Engineer: Our antibody Fv covers a surface of bacterial tail protein X made of a largely hydrophobic helical stretch, with neighbouring strands and loops.

Target: MIIIASDNDRLDYLVYKHLKSLDNFSLVLELNPHLITKTHLDAGDKVYLPDIAPNIKQESKSKTLW

Starting design: VH: QVQLQQPGAELVRPGASVKLSCKASGYTSKNYAINWFKQRPDQGLEWIGRILTEDGETHYNQKFKDKAILTVDRSSSTAYMQLSSLTSEDSAVYYCTRVDPSYKNTKYMLYWGQGTSVTVSS VL: DVVMTQTPLSLPVSLGDQASISCRSSQTLDFFFGFAIRHWYLQKPGQSPKLLIYKVSNRASGVPDRFSGSGSGTDFTLKISRVEAEDLGVYFCSQLVGPVRTFGGGTKLEIK

In silico complex, binder last:
């Protein structure tokens, strides 16, 4: 999803507000390289967030991946 | 989990173009980036660019701005990179990558395609 | 025009040795999130690169604890406390500088 920032928004706060955790903050930085250098966002900044739907069930399977 | 499928090899002539595919299967995240990398022997890895699947926005390494065009077909979950005006300098292995969300830990879920070996020869 | 300098280019070791690989960025990035964008990869012969360490110091899934990462400012380091045969291959560092992901030149870890 794409979020439009308000003036003085913090990226980590927006991530927490919309995704309910900071587990995927590194992914958000990869999606938003233009925001990496900003301590506070400017009004109108586009913020690309991964689609972590609130009803997606948490996986309890093995954590081993290649 | 996510698998990124790339054709194994492409043999092309100088001056031609080639369109490389990267088909994602598995996990259903809809907003992600596909990054593309070039690897030549003794040159390591070079980042070519990325495409954001939400709206097709692209970011390019300036070195590849006139060489590569990135597109995505969301309906088939396939990203494409077209390389134009091919020369021997373009002979390399080309990888696509994707980072997916983590739900149960803070691990960084990075997937690499198997790579496409492009050979440009007369 | 950021350059990542990775050293050494070749690292011959005996099994059980410690190994250390360093990367230096030609530019300092002033980030509150700067460590979130620095990663290490291992490419074994005939395979794609795989993520080894992310965010400077965090091990990816399935990566043994003999691998550790550290660093700050322009420099970051990968260490292997006891090299095993499965650790052989080429190691790469990377970081994100603006929109560009820049890689080090690679370090080939090989048996003496």

Analyst: All structures and outcomes here are computed, with no experiment behind them. Numbering is sequential along each chain. Binder residues are marked HC (heavy chain) or LC (light chain); unmarked ones are the target's.

Engineer: If we make HC N31Y, HC P101L and LC F33D, do we lose predicted affinity?

Analyst: Yes, predicted affinity falls, with no reliable pose. In the parent, HC N31 hydrogen-bonds to D51, HC P101 rests on L27 and I52, and LC F33 covers F25 and L29, a greasy patch that probably suits aspartate poorly.

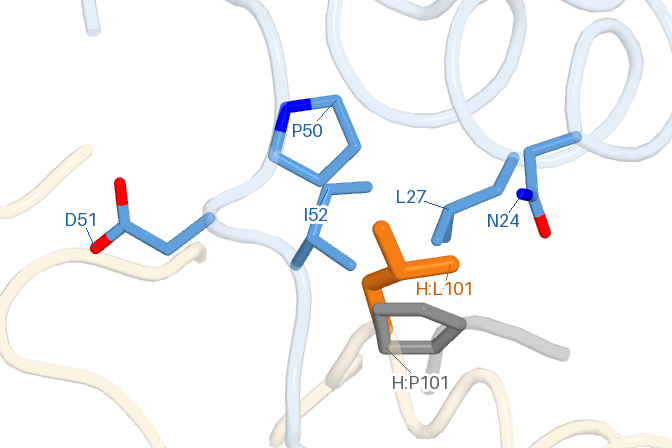
HC P101L near L27 and I52, with the old side chain gray, the new orange and target residues blue. These views use one predicted model apiece and draw its polar contacts as dashes; the text follows the consensus of the predictions, so the two can differ.

Engineer: How would you characterise the impact of HC K30D, LC F31T and LC I37Y?

Analyst: The modelled complex is greatly destabilised, and its pose uncertain. Threonine removes a ring that lay against I36 and T37, while aspartate may repel D51. LC I37 only grazed L29 and I36.

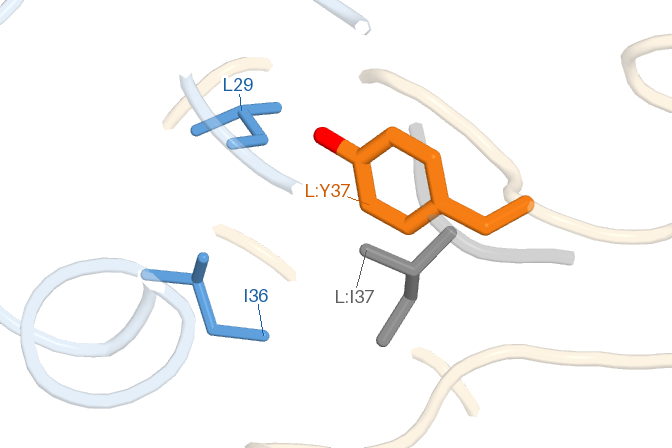
LC I37Y near L29 and I36.

Engineer: Do HC E54I, HC Y103Q and LC A36Q bring stronger predicted binding?

Analyst: Yes, stronger binding is predicted, making this the parent. HC I54 keeps the packing on M1, I2 and Y48 while removing a negative charge near D51, a plausible benefit. LC Q36 reaches S26 and L29, though HC Q103 gives up tyrosine's packing on I52 and I56.

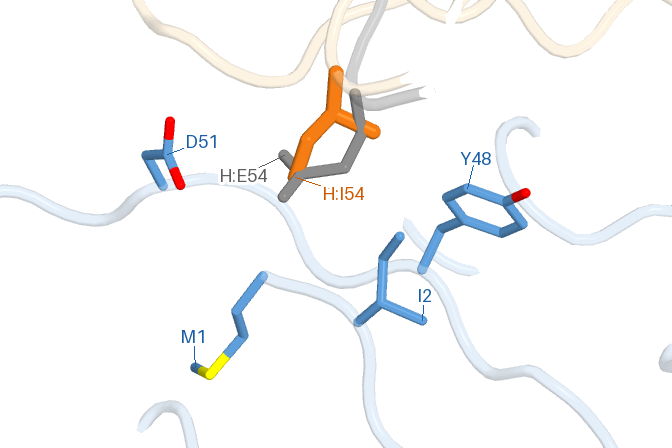
HC E54I beside M1, I2, Y48 and D51.

Engineer: Do HC R50W, LC L29I and LC P99K improve on the parent's predicted affinity?

Analyst: No, poorer affinity is expected. HC W50 adds packing on L31 and P33 and a hydrogen bond to E30's backbone, and LC K99 reaches H34; LC I29 makes no lasting contact. HC H59 leaves P33, but the contacts don't clearly explain the decline.

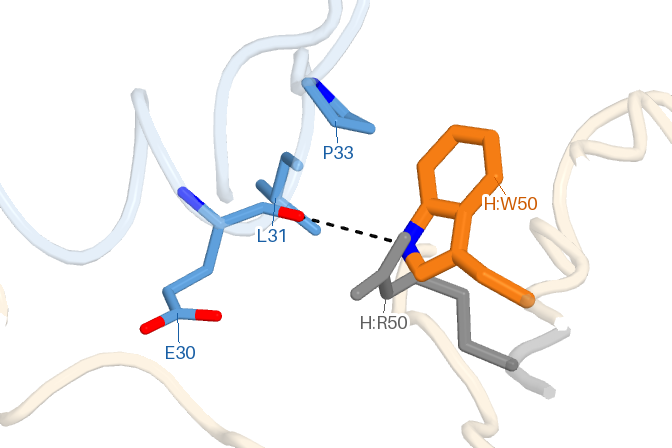
HC R50W beside E30, L31 and P33.

Engineer: Is binding gained or reduced with HC Y108R and LC I37L?

Analyst: Neither; it's predicted to be about unchanged. HC R108 trades tyrosine's hydrogen bond to E30 for one to S26, while LC H39 picks up E30, perhaps compensating. Leucine covers L29 as isoleucine did.

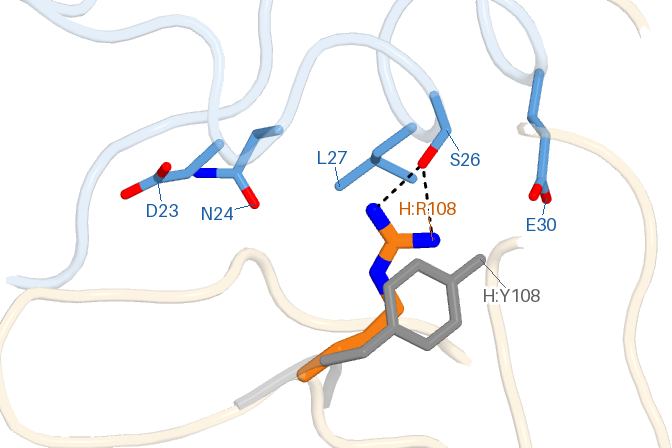
HC Y108R near S26 and E30, with the old binder laid onto the new pose.

Engineer: What's your verdict on HC A33S, LC F33N and LC G98V?

Analyst: A predicted hindrance. LC N33 abandons the ring's contacts with F25, L29 and I36, suggesting that patch needs hydrophobic bulk. HC S33 and LC V98 only brush the target, and HC N31 loses hydrogen bonds to L49 and D51.

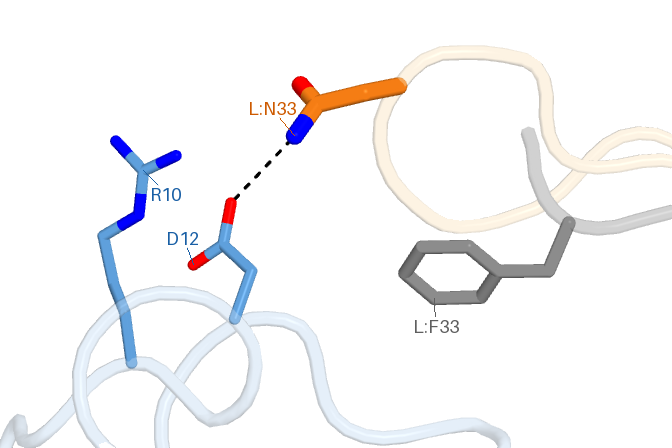
LC F33N with R10 and D12, the old binder laid onto the new pose.

Engineer: Do we lose affinity with HC D100M, HC S102K and LC I37A?

Analyst: No, predicted affinity is roughly kept, in a shifted pose. HC K102 retains the backbone hydrogen bond to N24 and adds a salt bridge to D23. Lost packing between LC I37 and L29 may offset that. HC M100 finds no steady partner.

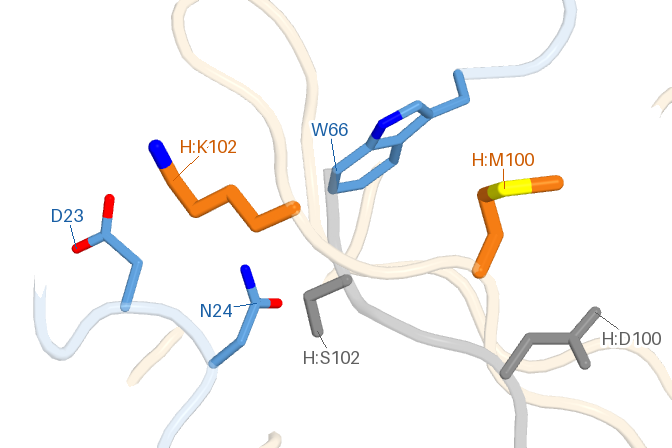
HC S102K and HC D100M with D23, N24 and W66.

Engineer: What do HC S29A, HC N31K and LC L29I do to the bound state?

Analyst: It is predicted to be severely destabilised, with no dependable pose. HC N31 hydrogen-bonded to L49 and D51, and long, charged lysine may not fit there. The other two positions had little or no contact.

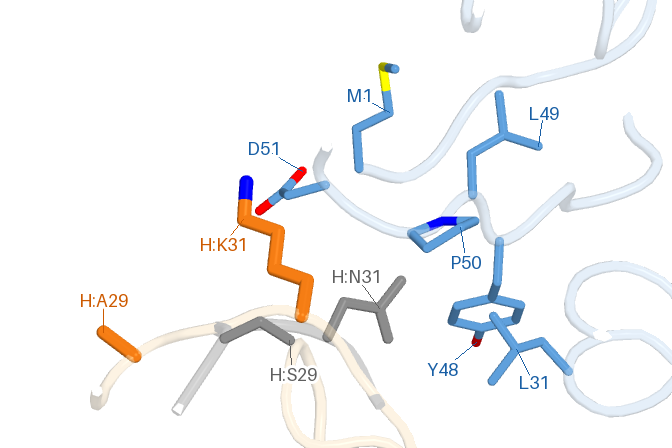
HC N31K and HC S29A near L49 and D51.

Engineer: Do HC Y32I, HC P101L and LC L96R strengthen predicted binding?

Analyst: No, predicted binding weakens sharply, and placement is uncertain. HC P101 nestled against L27, P50 and I52, and may also brace its loop. Arginine introduces charge where LC L96 met hydrophobic I36. HC Y32 merely skimmed L31.

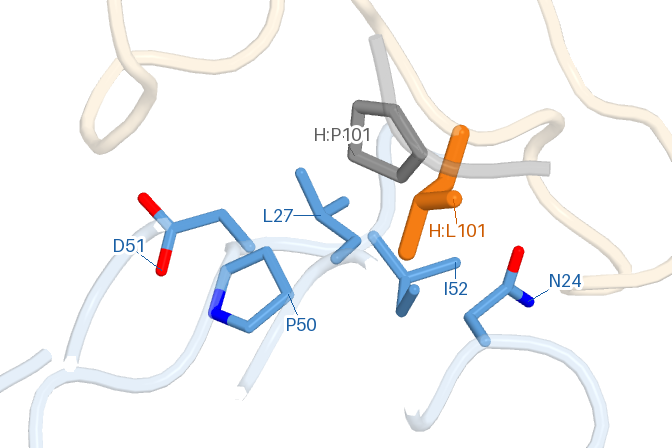
HC P101L near L27, P50 and I52.

Engineer: Do HC L52M and HC D55F give better predicted affinity?

Analyst: No, it is predicted to be poorer. HC M52 still meets Y48, but HC F55 forfeits aspartate's salt bridge to K46 and hydrogen bond to Y48, which packing on I2 and K46 apparently cannot replace. The pose moves, and HC N31 loses its hydrogen bonds.

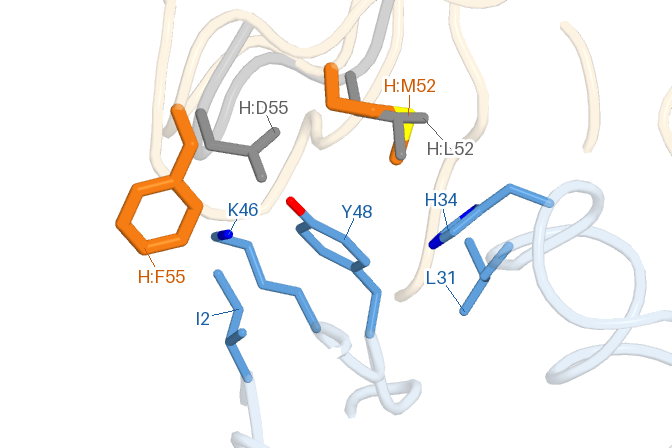
HC D55F and HC L52M near I2, K46 and Y48, with the old binder laid onto the new pose.

Engineer: Is binding gained or reduced with HC I34S, LC D30E and LC P99E?

Analyst: Reduced, in the prediction. LC E99 keeps P33 and adds H34, while the other two stay off the target. HC E57 slips from Y48 and HC P101 from P50. Losing proline's rigidity or isoleucine's internal packing might be responsible.

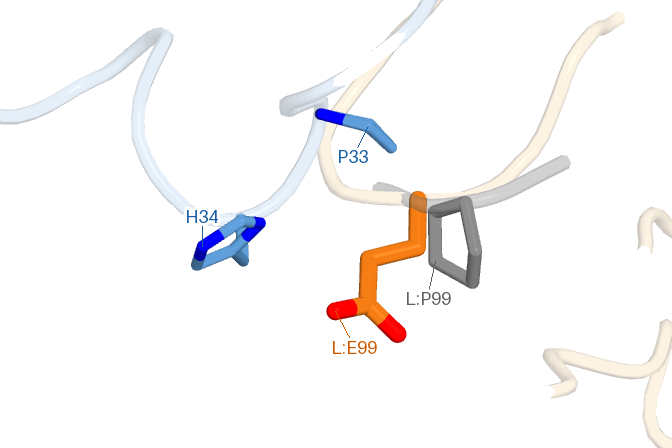
LC P99E beside P33 and H34.

Engineer: Are HC Y32W, LC L96Q and LC G98L a help, a hindrance or neither?

Analyst: A large predicted hindrance, leaving no trustworthy pose. Glutamine makes the contact with I36 polar. Tryptophan and leucine may crowd places where the parent just brushed L31, P33 and I36.

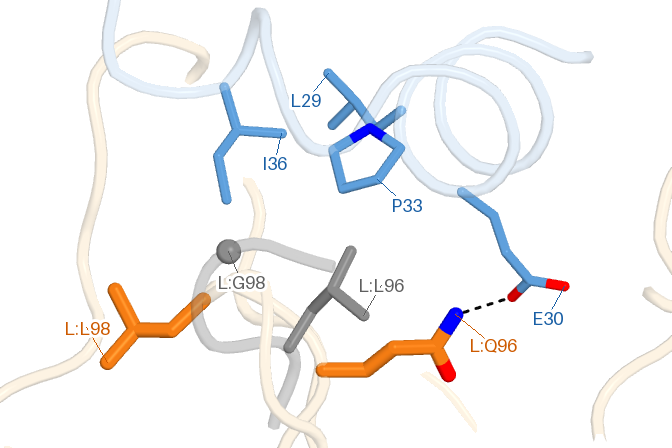
LC L96Q and LC G98L near P33 and I36.

Engineer: If we make LC F33W, LC G98P and LC R101W, do we lose affinity?

Analyst: No, we gain a great deal of predicted affinity, and this becomes the parent. LC W33's larger ring keeps F25, L29 and I36 and extends to L11 and D12. Compact LC P98 settles on L29, P33 and I36. LC W101 replaces a salt bridge to E30 with a hydrogen bond and packing, and HC N35 also bonds to E30. The credit can't be divided.

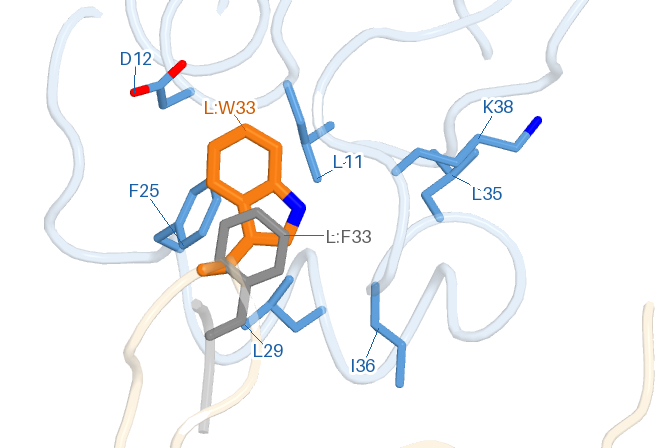
LC F33W among L11, D12, F25, L29 and I36.

Engineer: How would you characterise the impact of LC F32Y and LC F35Y?

Analyst: The modelled bound state is stabilised, so both carry forward. LC Y32 moves from T39 to K38, packing there and hydrogen-bonding to its backbone, which may explain the gain. LC Y35 keeps F25 but releases L29.

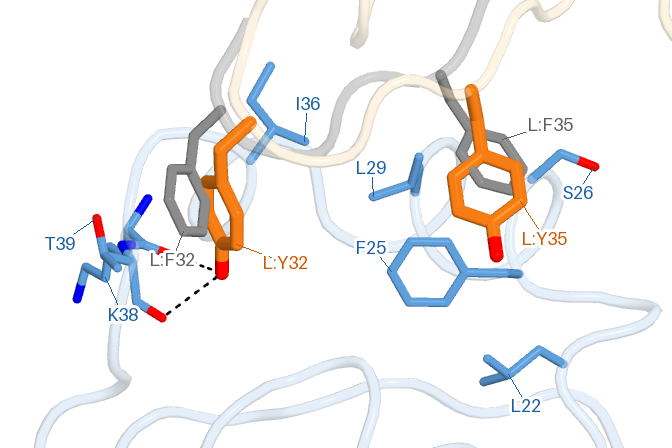
LC F32Y and LC F35Y near F25, L29, K38 and T39.

Engineer: Do HC P101L, HC Q103L and LC P99E bring stronger predicted binding?

Analyst: No, predicted binding weakens greatly. HC L101 swaps I52 for L27, HC L103 loses the hydrogen bond to A53's backbone, and LC E99 adds H34. The pose shifts, breaking hydrogen bonds to D51 and E30, perhaps because both prolines held their loops in shape.

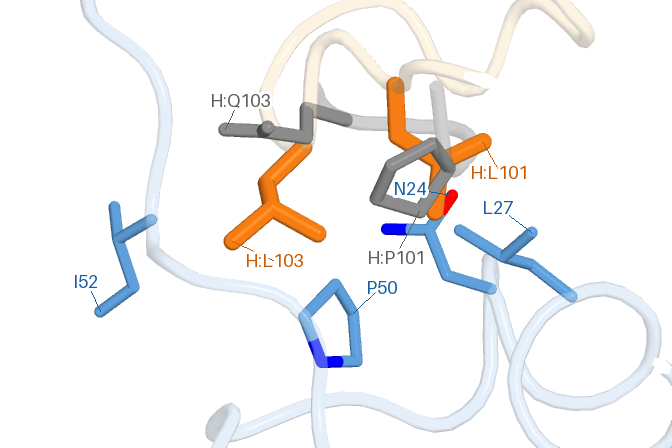
HC P101L and HC Q103L near L27, P50 and I52, with the old binder laid onto the new pose.

Engineer: Do HC S29R, HC V99S and LC Y32W give better predicted affinity?

Analyst: No, about equal affinity is expected, so the parent stays. HC R29 bonds to D51's backbone, and LC W32 spreads onto L11, F25, T39 and W66, moving its hydrogen bond from K38 to I36. HC S99 loses valine's packing on L27, possibly cancelling those additions.

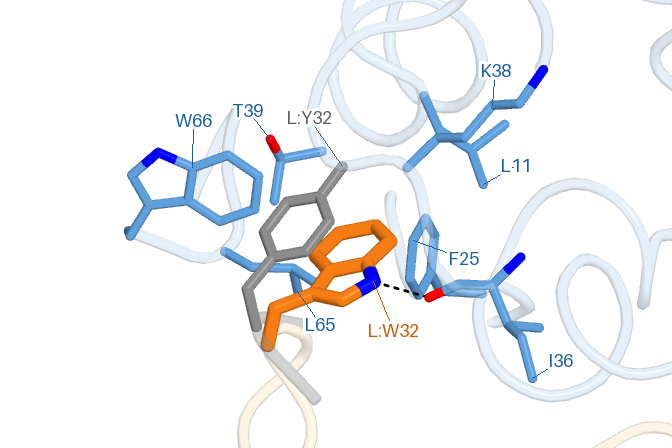
LC Y32W among L11, F25, I36, K38, T39 and W66.

Engineer: Which design is best overall?

Analyst: The one carrying HC E54I and Y103Q with LC F32Y, F33W, F35Y, A36Q, G98P and R101W. Its predicted binding is far better than the start's, with a confidently modelled interface.

Final design: VH: QVQLQQPGAELVRPGASVKLSCKASGYTSKNYAINWFKQRPDQGLEWIGRILTIDGETHYNQKFKDKAILTVDRSSSTAYMQLSSLTSEDSAVYYCTRVDPSQKNTKYMLYWGQGTSVTVSS VL: DVVMTQTPLSLPVSLGDQASISCRSSQTLDFYWGYQIRHWYLQKPGQSPKLLIYKVSNRASGVPDRFSGSGSGTDFTLKISRVEAEDLGVYFCSQLVPPVWTFGGGTKLEIK

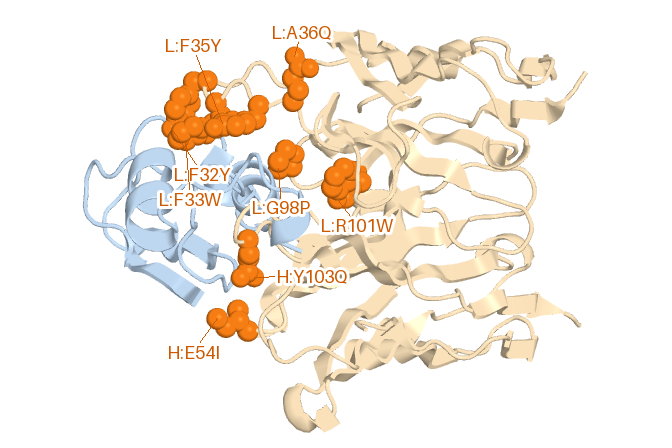
The final complex, with the target pale blue, the binder pale orange and changed side chains as orange spheres.

Engineer: What does this target want from a binder?

Analyst: The predictions favor hydrophobic cover over F25, L29, P33 and I36, from LC W33 and LC P98, with aromatic LC Y32 and LC Y35 alongside. They favor hydrogen-bond donors around E30: HC N35, HC R50 and LC W101. On the strands, hydrophobic HC I54 suits M1, I2 and Y48, while acidic HC D55 pairs with K46. HC N31 holds D51, and HC P101 rests on P50 and I52.

They disfavor small polar residues at LC 33, polar ones at LC 96, and replacing HC N31, HC D55, HC P101 or LC P99. Because changes always come in groups, each preference is an inference.